# Minibinder design against a DUF1344 domain-containing protein

The target is a DUF1344 domain-containing protein from Rhizobiaceae.

Target sequence: MRFVVATLLATASFLSPISGFAESADVEATIKKVDTANLVLTLDDGKTYQAPEEFNFDGLEAGVKVIVFYTEVDGKRVINDLDIVK

Starting binder: EKELIALLQAFKSDMKQLAQMPGNSKKRERLEKMIKFIFKRIIRLIIKEIRKSGNPEKIIKKVITILFQ

Backbone model:
Amino acid sequence: MRFVVATLLATASFLSPISGFAESADVEATIKKVDTANLVLTLDDGKTYQAPEEFNFDGLEAGVKVIVFYTEVDGKRVINDLDIVK
Amino acid sequence: EKELIALLQAFKSDMKQLAQMPGNSKKRERLEKMIKFIFKRIIRLIIKEIRKSGNPEKIIKKVITILFQ
């Protein structure tokens, strides 16, 4: 069983190494900049996070600590949602 | 459409990962939150795609195919 599973995982990696697989991740950081016009959050990790349409920016401003849950789509970190940390 | 496919794949991957986490932990709780947030976005995107295409059966069949492949 383990050998067959390892072989399948290696094959899948070869067949689909770059395209089509979305990674979800979270990051805990402090907001550096909020751009509601362009739907972008910049965090103090130096990265930008794209908010989806109709995202609620209430309570989000520079200096607020958050946990951002995002999925990477076409090289962009698209926010699924976030939590504010006290 | 590309975003919908990406979120469905991420949802499927995260659900599989959750099934491998017995017990309760901060890491499991964060994964459960991620899954909840992705699901909310998936529903919104499905509705948007149905409105755009006018063909709900086509969109629903595609979603089911991705989830159960």
């Amino acid at each position: 069983m383990r050998f067959v599973v390892a072989t399948l995982l290696a094959t899948a990696s070869f067949l689909s190494p770059i395209s089509g697989f979305a990674e979800s991740a979270d990051v805990e950081a402090t907001i550096k900049k909020v751009d509601t016009a362009n739907l972008v959050l910049t965090l103090d990790d130096g990265k930008t996070y794209q908010a989806p349409e109709e995202f609620n920016f209430d309570g989000l401003e520079a200096g607020v600590k958050v946990i951002v849950f995002y999925t990477e789509v076409d090289g962009k970190r698209v926010i699924n949602d976030l939590d504010i940390v006290k | 459409e590309k975003e919908l496919i990406a979120l469905l794949q991420a949802f499927k991957s995260d659900m599989k990962q959750l099934a491998q986490m017995p017990g309760n932990s901060k890491k499991r709780e964060r994964l459960e939150k991620m899954i909840k947030f992705i699901f909310k976005r998936i529903i919104r995107l499905i509705i948007k795609e149905i409105r755009k295409s006018g063909n709900p059966e086509k969109i629903i069949k595609k979603v089911i195919t991705i989830l159960f492949q």

All structures and effects on binding described here are computational predictions, not measurements.

## The target's Glu54 loop and Ser24 strand

Changing Arg44 to Ile, in helix 2 of the binder, is predicted to strengthen binding. Both side chains only graze target Glu54, but binder Lys48 now forms a salt bridge with that glutamate, and binder Arg30 settles against target Asp26 and Phe69. The benefit may therefore be indirect, with the shorter, uncharged residue leaving room for Lys48. This variant becomes the reference, the design on which new changes are made and judged.

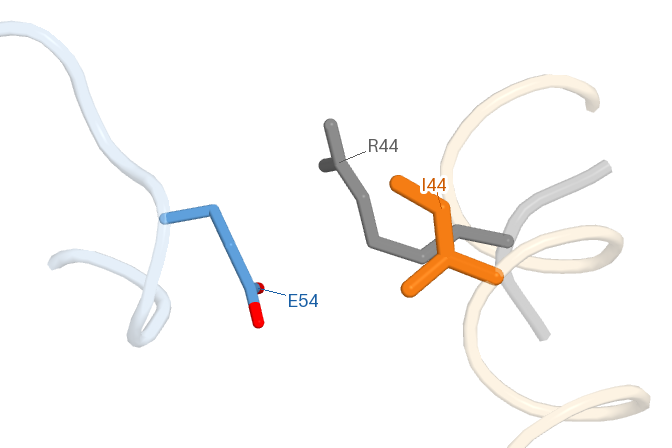
Arg44 to Ile, with the old side chain in gray, the new one in orange and target Glu54 in blue. Dashes in these pictures mark polar contacts in a single prediction; the text follows the consensus of the predictions, so the two can differ.

With binder Asp14 to Ser and Met34 to Leu together, the modelled interaction gets much weaker. In helix 1, Ser14 loses the hydrogen bond that Asp14 makes to target Ser24, while in helix 2, Leu34 still lies against target Ser24, Ala25 and Phe69. Binder Ile38 gains contact with target Ser24, but the binder's Ala6, Arg30 and Phe37 lose their packing on the target's Val73, Phe69 and Asn80, respectively. Either change could be responsible, and neither is kept.

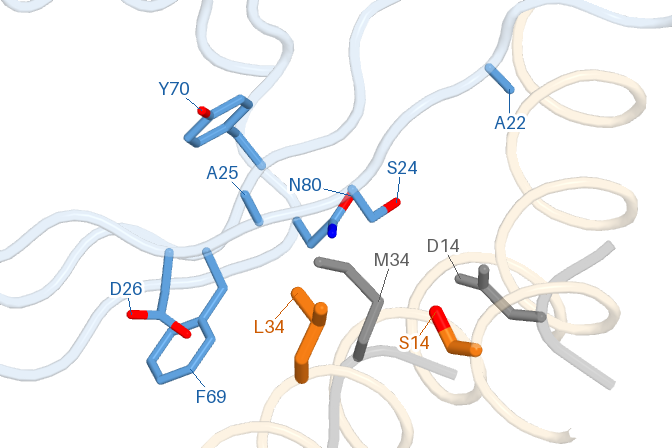
Met34 to Leu and Asp14 to Ser, near target Ser24, Ala25 and Phe69.

Arg30 to Phe, in binder helix 2, is expected to reduce affinity sharply. The arginine lies across target Ile67 and Phe69 and pairs with target Asp26, whereas the variant cannot be placed reliably on the target. A rigid aromatic ring may fit poorly beside this acidic strand, which need not mean that arginine itself is required.

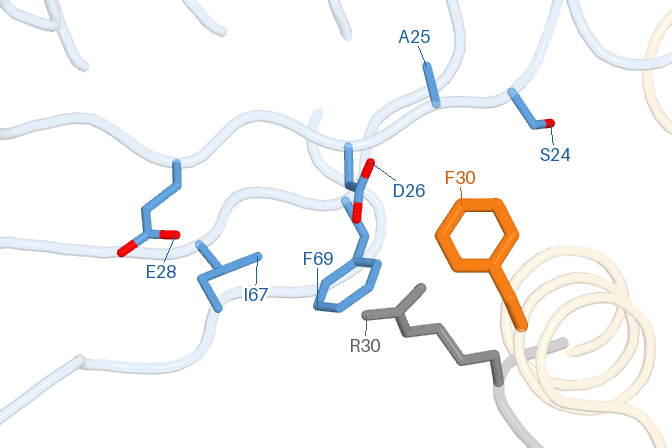
Arg30 to Phe, among target Asp26, Glu28, Ile67 and Phe69.

## Around target Pro52, Phe69 and Ser24

Binder Arg41 to Leu is predicted to be very harmful. In the reference, this helix 2 arginine rests on Pro52 in a target loop, and with leucine the binding arrangement becomes uncertain. Leucine offers hydrocarbon surface but has less reach and no charge, either of which could matter near an acidic loop.

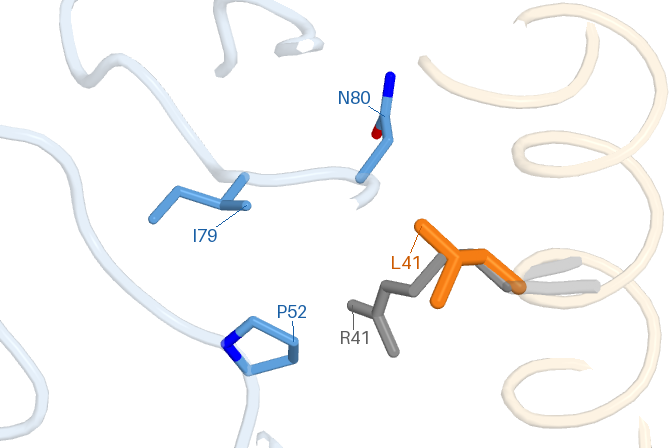
Arg41 to Leu, overlaid on the reference pose beside target Pro52, Ile79 and Asn80.

Combining Ser13 to Asn with Phe37 to Ile in the binder is predicted to diminish binding greatly. Position 13, in helix 1, goes from no lasting contact to a faint one with target Ile18. Ile37, in helix 2, meets target Phe69, Asn80 and Asp81 as the phenylalanine does, but binder Arg30 stops packing against target Ile67 and Phe69. A branched side chain may seat the helix less well than a flat ring, though the two changes are not separated.

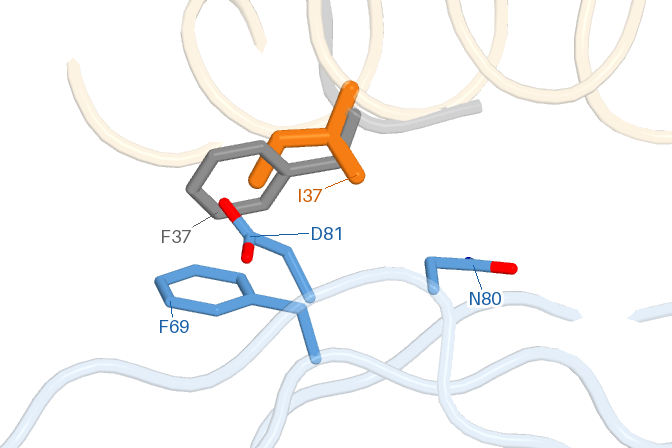
Phe37 to Ile at target Phe69, Asn80 and Asp81, with the old binder overlaid on the new pose.

The modelled interaction gets far weaker with binder Asp14 to Thr alone. Aspartate hydrogen-bonds to target Ser24, and the threonine variant has no well-defined position on the target. Since serine at this site also loses the bond, a short hydroxyl side chain appears to be a poor substitute for the carboxylate.

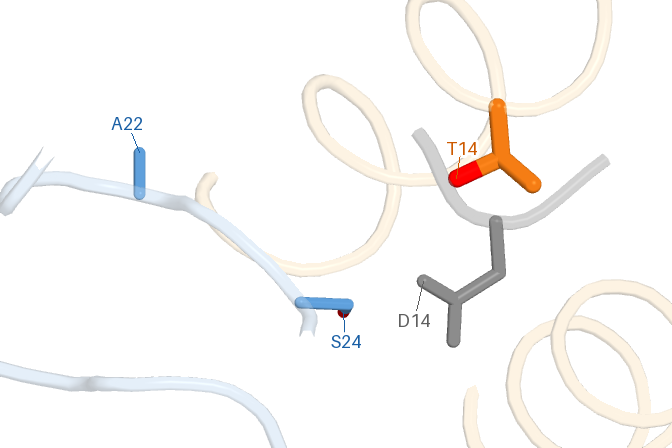
Asp14 to Thr, next to target Ala22 and Ser24.

Binder Glu3 to Asp with Phe37 to Val is expected to reduce affinity by a wide margin. Glu3, in helix 1, only brushes target Val73 and Val78, while Phe37 covers target Phe69, Asn80 and Asp81. The variant gives no trustworthy complex to compare, but loss of the ring seems the likelier cause, because valine covers much less surface. The reference still carries only Arg44 to Ile.

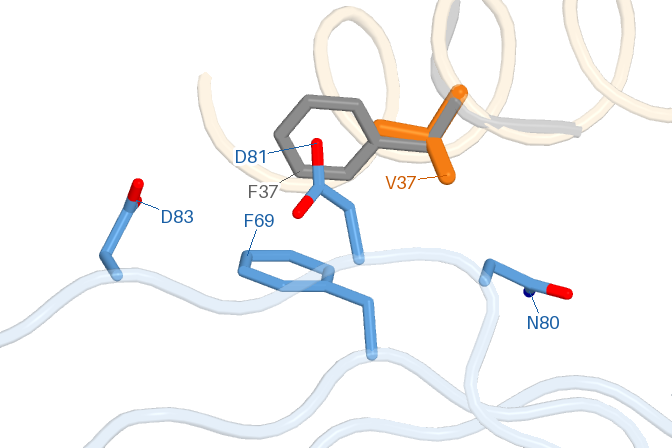
Phe37 to Val, overlaid on the reference pose at target Phe69, Asn80, Asp81 and Asp83.

## The binder's periphery and helix 2

Gln17 to Lys in binder helix 1, together with Phe68 to Leu in helix 3, is predicted to boost binding. Neither position holds a steady contact with the target before or after, so the contacts do not explain the gain. Both changes enter the reference.

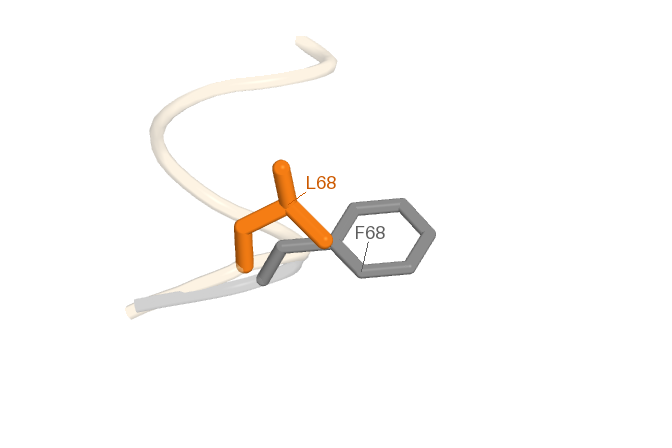
Phe68 to Leu, with the old binder overlaid on the new pose and no target residue near enough to show.

Changing binder Phe37 to Arg and Arg41 to Asn is predicted to weaken binding severely. In the current reference, Arg41 lies against target Pro52 and Asn80 and forms a salt bridge with target Glu54. The variant gives up both that arginine and the ring facing target Phe69, and its placement is unresolved. A positive charge one helical turn earlier apparently does not compensate.

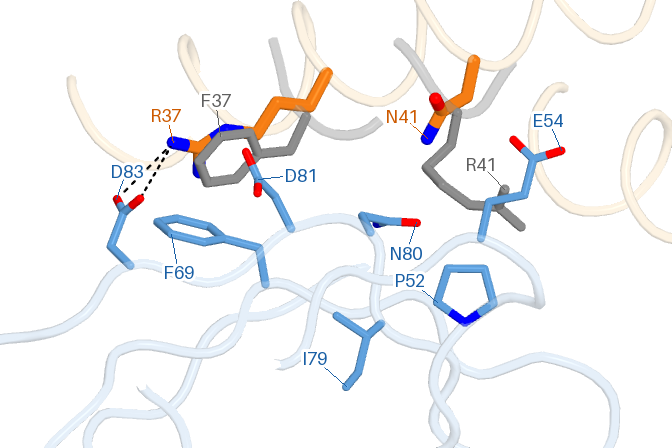
Phe37 to Arg and Arg41 to Asn, facing target Pro52, Glu54, Phe69 and Asn80.

Ser53 to Thr, in binder helix 2, is predicted to be harmless, with binding about unchanged. Neither of these similar residues engages the target consistently, so the extra methyl group probably has little to act on. The reference keeps serine.

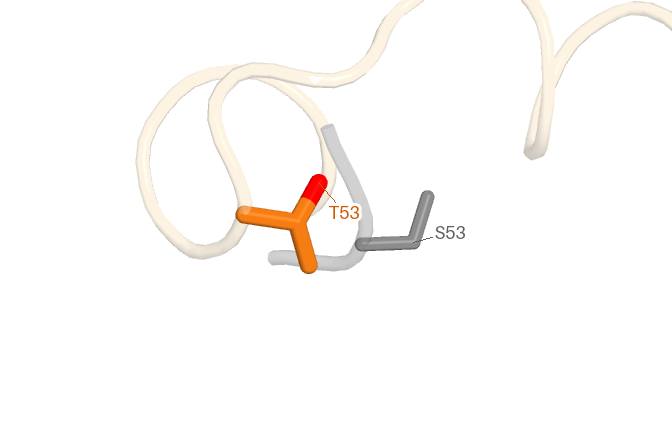
Ser53 to Thr, with no target residue close enough to draw.

The modelled interaction gets much weaker with binder Ile38 to Val and Arg41 to Pro. Ile38 only skims target Ser24, Thr71 and Asn80, so the larger loss is plausibly at position 41. Proline cannot pair with target Glu54, and its missing backbone NH may distort helix 2. No dependable bound structure emerges to confirm this.

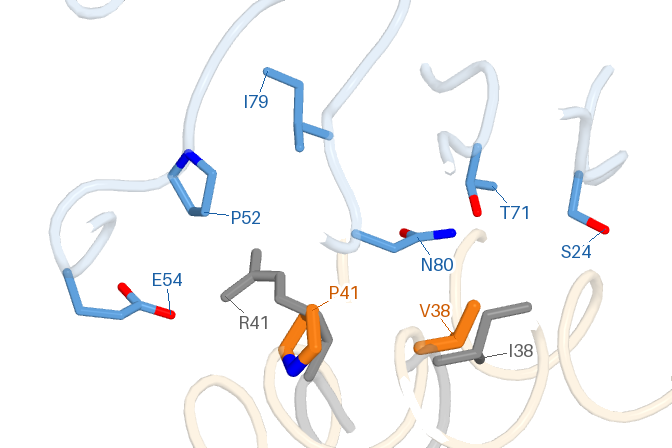
Arg41 to Pro and Ile38 to Val, overlaid on the reference pose near target Ser24, Pro52, Glu54 and Asn80.

Binder Lys40 to Ile with Arg41 to Tyr is predicted to diminish binding heavily. These changes remove the helix 2 charges that pair with target Asp81 and Glu54, respectively, and the binder's position becomes unclear. Bulk alone seems unable to replace charge complementarity here, although the share of each change is unknown.

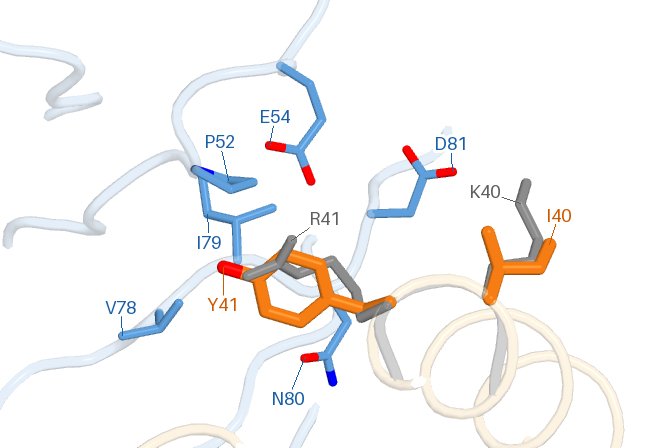
Arg41 to Tyr and Lys40 to Ile, overlaid on the reference pose near target Pro52, Glu54, Asn80 and Asp81.

Changing binder Glu3 to Asn and Arg30 to Pro is expected to leave affinity about the same. Asn3 keeps a glancing contact with target Val73. Pro30 loses the salt bridge to target Asp26 and only grazes that residue and target Phe69. Unless Asn3 compensates, the arginine's contacts are dispensable, which suggests that phenylalanine at position 30 suffers from its bulk or shape. The reference is unchanged.

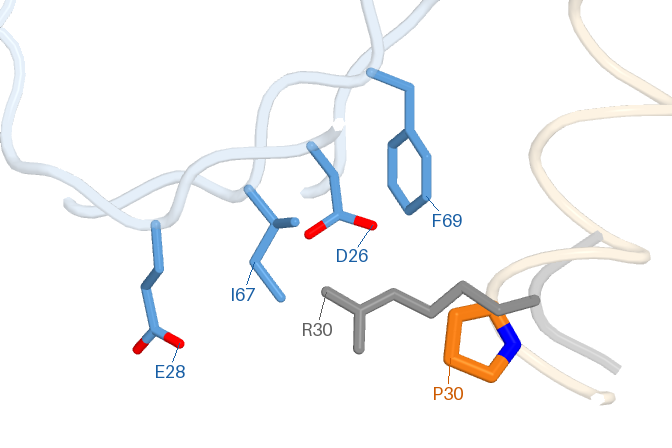
Arg30 to Pro, beside target Asp26, Glu28, Ile67 and Phe69.

## The sheet around target Phe69

Binder Met34 to Trp with Ile38 to Asn is predicted to be highly harmful. Flexible Met34 fits against target Ser24, Ala25 and Phe69, with Ile38 lightly touching the target one turn along, but the variant finds no convincing fit. Tryptophan may be too large, or asparagine too polar for its surroundings.

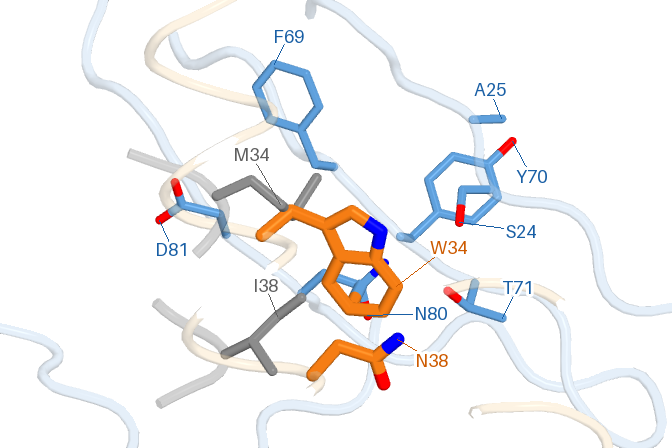
Met34 to Trp and Ile38 to Asn, near target Ser24, Ala25, Phe69, Thr71 and Asn80.

Binder Gln9 to Phe with Phe37 to Tyr is expected to enhance affinity. Phe9, in helix 1, keeps a light contact with target Ala22 and adds one with target Ile18. Tyr37 preserves the ring's packing against target Phe69, Asn80 and Asp81 and gains a hydrogen bond to target Asp83. Tyrosine plausibly suits a site where an aromatic surface borders a carboxylate, though Phe9 may also contribute. Both changes join the reference.

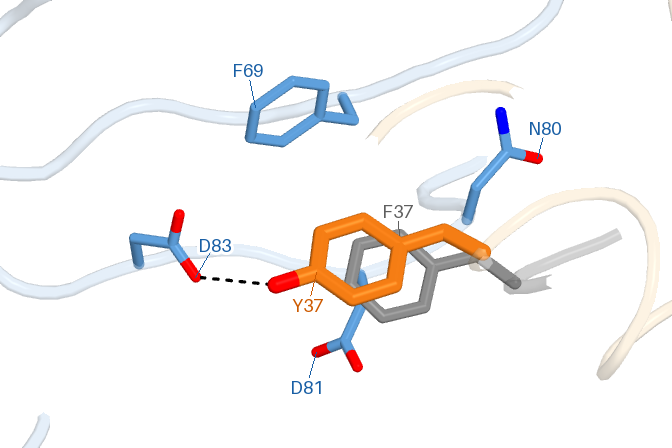
Phe37 to Tyr, at target Phe69, Asn80, Asp81 and Asp83.

With binder Tyr37 to Phe and Lys62 to Met, the modelled interaction gets weaker. The ring packs as before, but the hydrogen bond to target Asp83 disappears. Position 62, in helix 3, has no stable target contact with either side chain. This supports a role for the tyrosine hydroxyl without isolating it, and the reference keeps Tyr37 and Lys62.

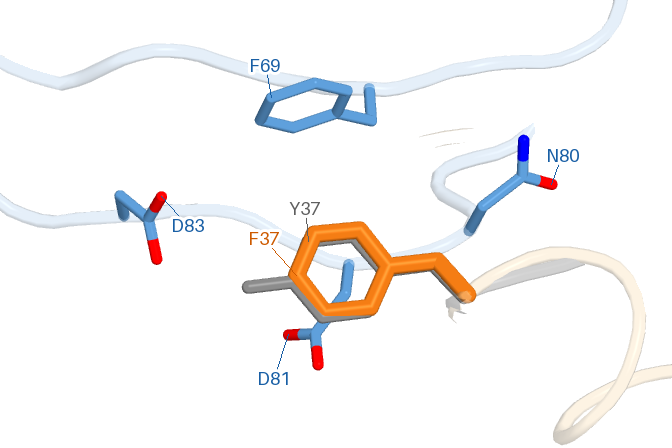
Tyr37 to Phe, at target Phe69, Asn80, Asp81 and Asp83.

Binder Phe9 to Glu with Met34 to Arg is predicted to weaken binding. Glu9 still brushes target Ala22 but no longer target Ile18. Arg34 stays against target Ala25 and Phe69, hydrogen-bonds to the backbone of target Ser24 and pairs with target Asp26. Binder Ala10 gains a backbone hydrogen bond with target Ala22 and packing against target Glu23, which also forms a salt bridge with binder Lys17. The added contacts do not explain the decline, which might reflect the cost of partly burying a charge or the loss of Phe9. Neither change is kept.

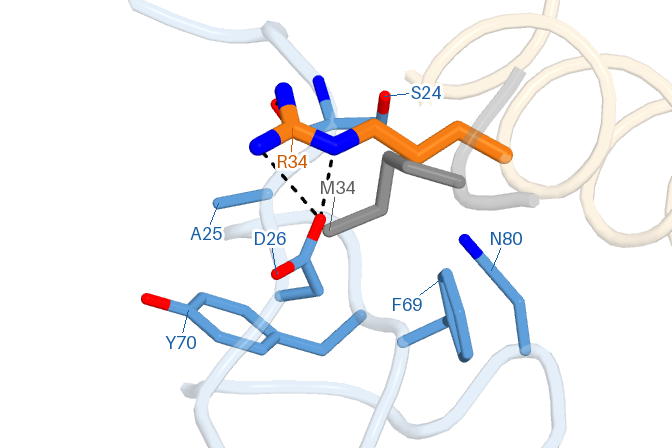
Met34 to Arg, among target Ser24, Ala25, Asp26 and Phe69.

## The whole interface

The best design carries Gln9 to Phe, Gln17 to Lys, Phe37 to Tyr, Arg44 to Ile and Phe68 to Leu. It is predicted to bind much more strongly than the starting binder, and its interface is modelled with confidence.

Final binder: EKELIALLFAFKSDMKKLAQMPGNSKKRERLEKMIKYIFKRIIILIIKEIRKSGNPEKIIKKVITILLQ

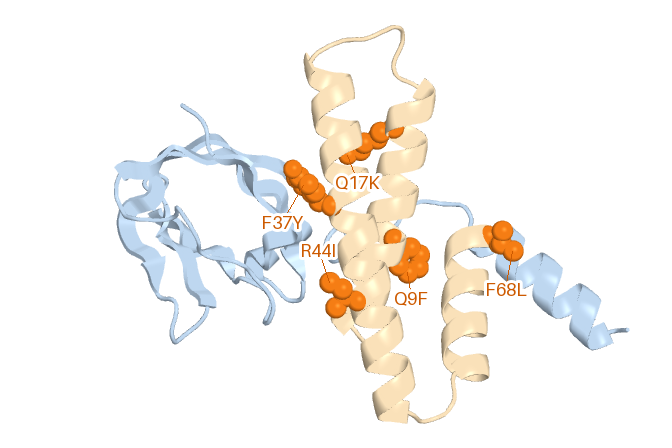
The final complex, with the target in pale blue, the binder in pale orange and side chains that differ from the start as orange spheres.

The predictions favor a binder whose helix 2 covers target Phe69 and offers positive charges to the surrounding acidic residues. At the center, they favor an aromatic ring at binder position 37, preferably tyrosine reaching target Asp83, and a flexible, nonpolar methionine at position 34. Single changes point to binder Asp14, whose carboxylate faces target Ser24, and to the long, basic Arg41, which spans target Pro52, Asn80 and Glu54.

Around this core, binder Lys2 pairs with target Asp74, Lys33 with target Asp83, and Lys48 with target Glu53 and Glu54, while binder Ala6 and Leu7 rest on target Val73 and Thr71. No variant tests those positions. Extra positive charge is not favored everywhere, since isoleucine is preferred to arginine at binder position 44, and position 30 appears to accept proline as well as arginine.

The predictions argue most directly against Thr14, Phe30 and Leu41 in the binder. Evidence from paired changes also weighs against a nonaromatic residue at position 37, against leucine, tryptophan or arginine at position 34, and against removing the charges at positions 40 and 41 together.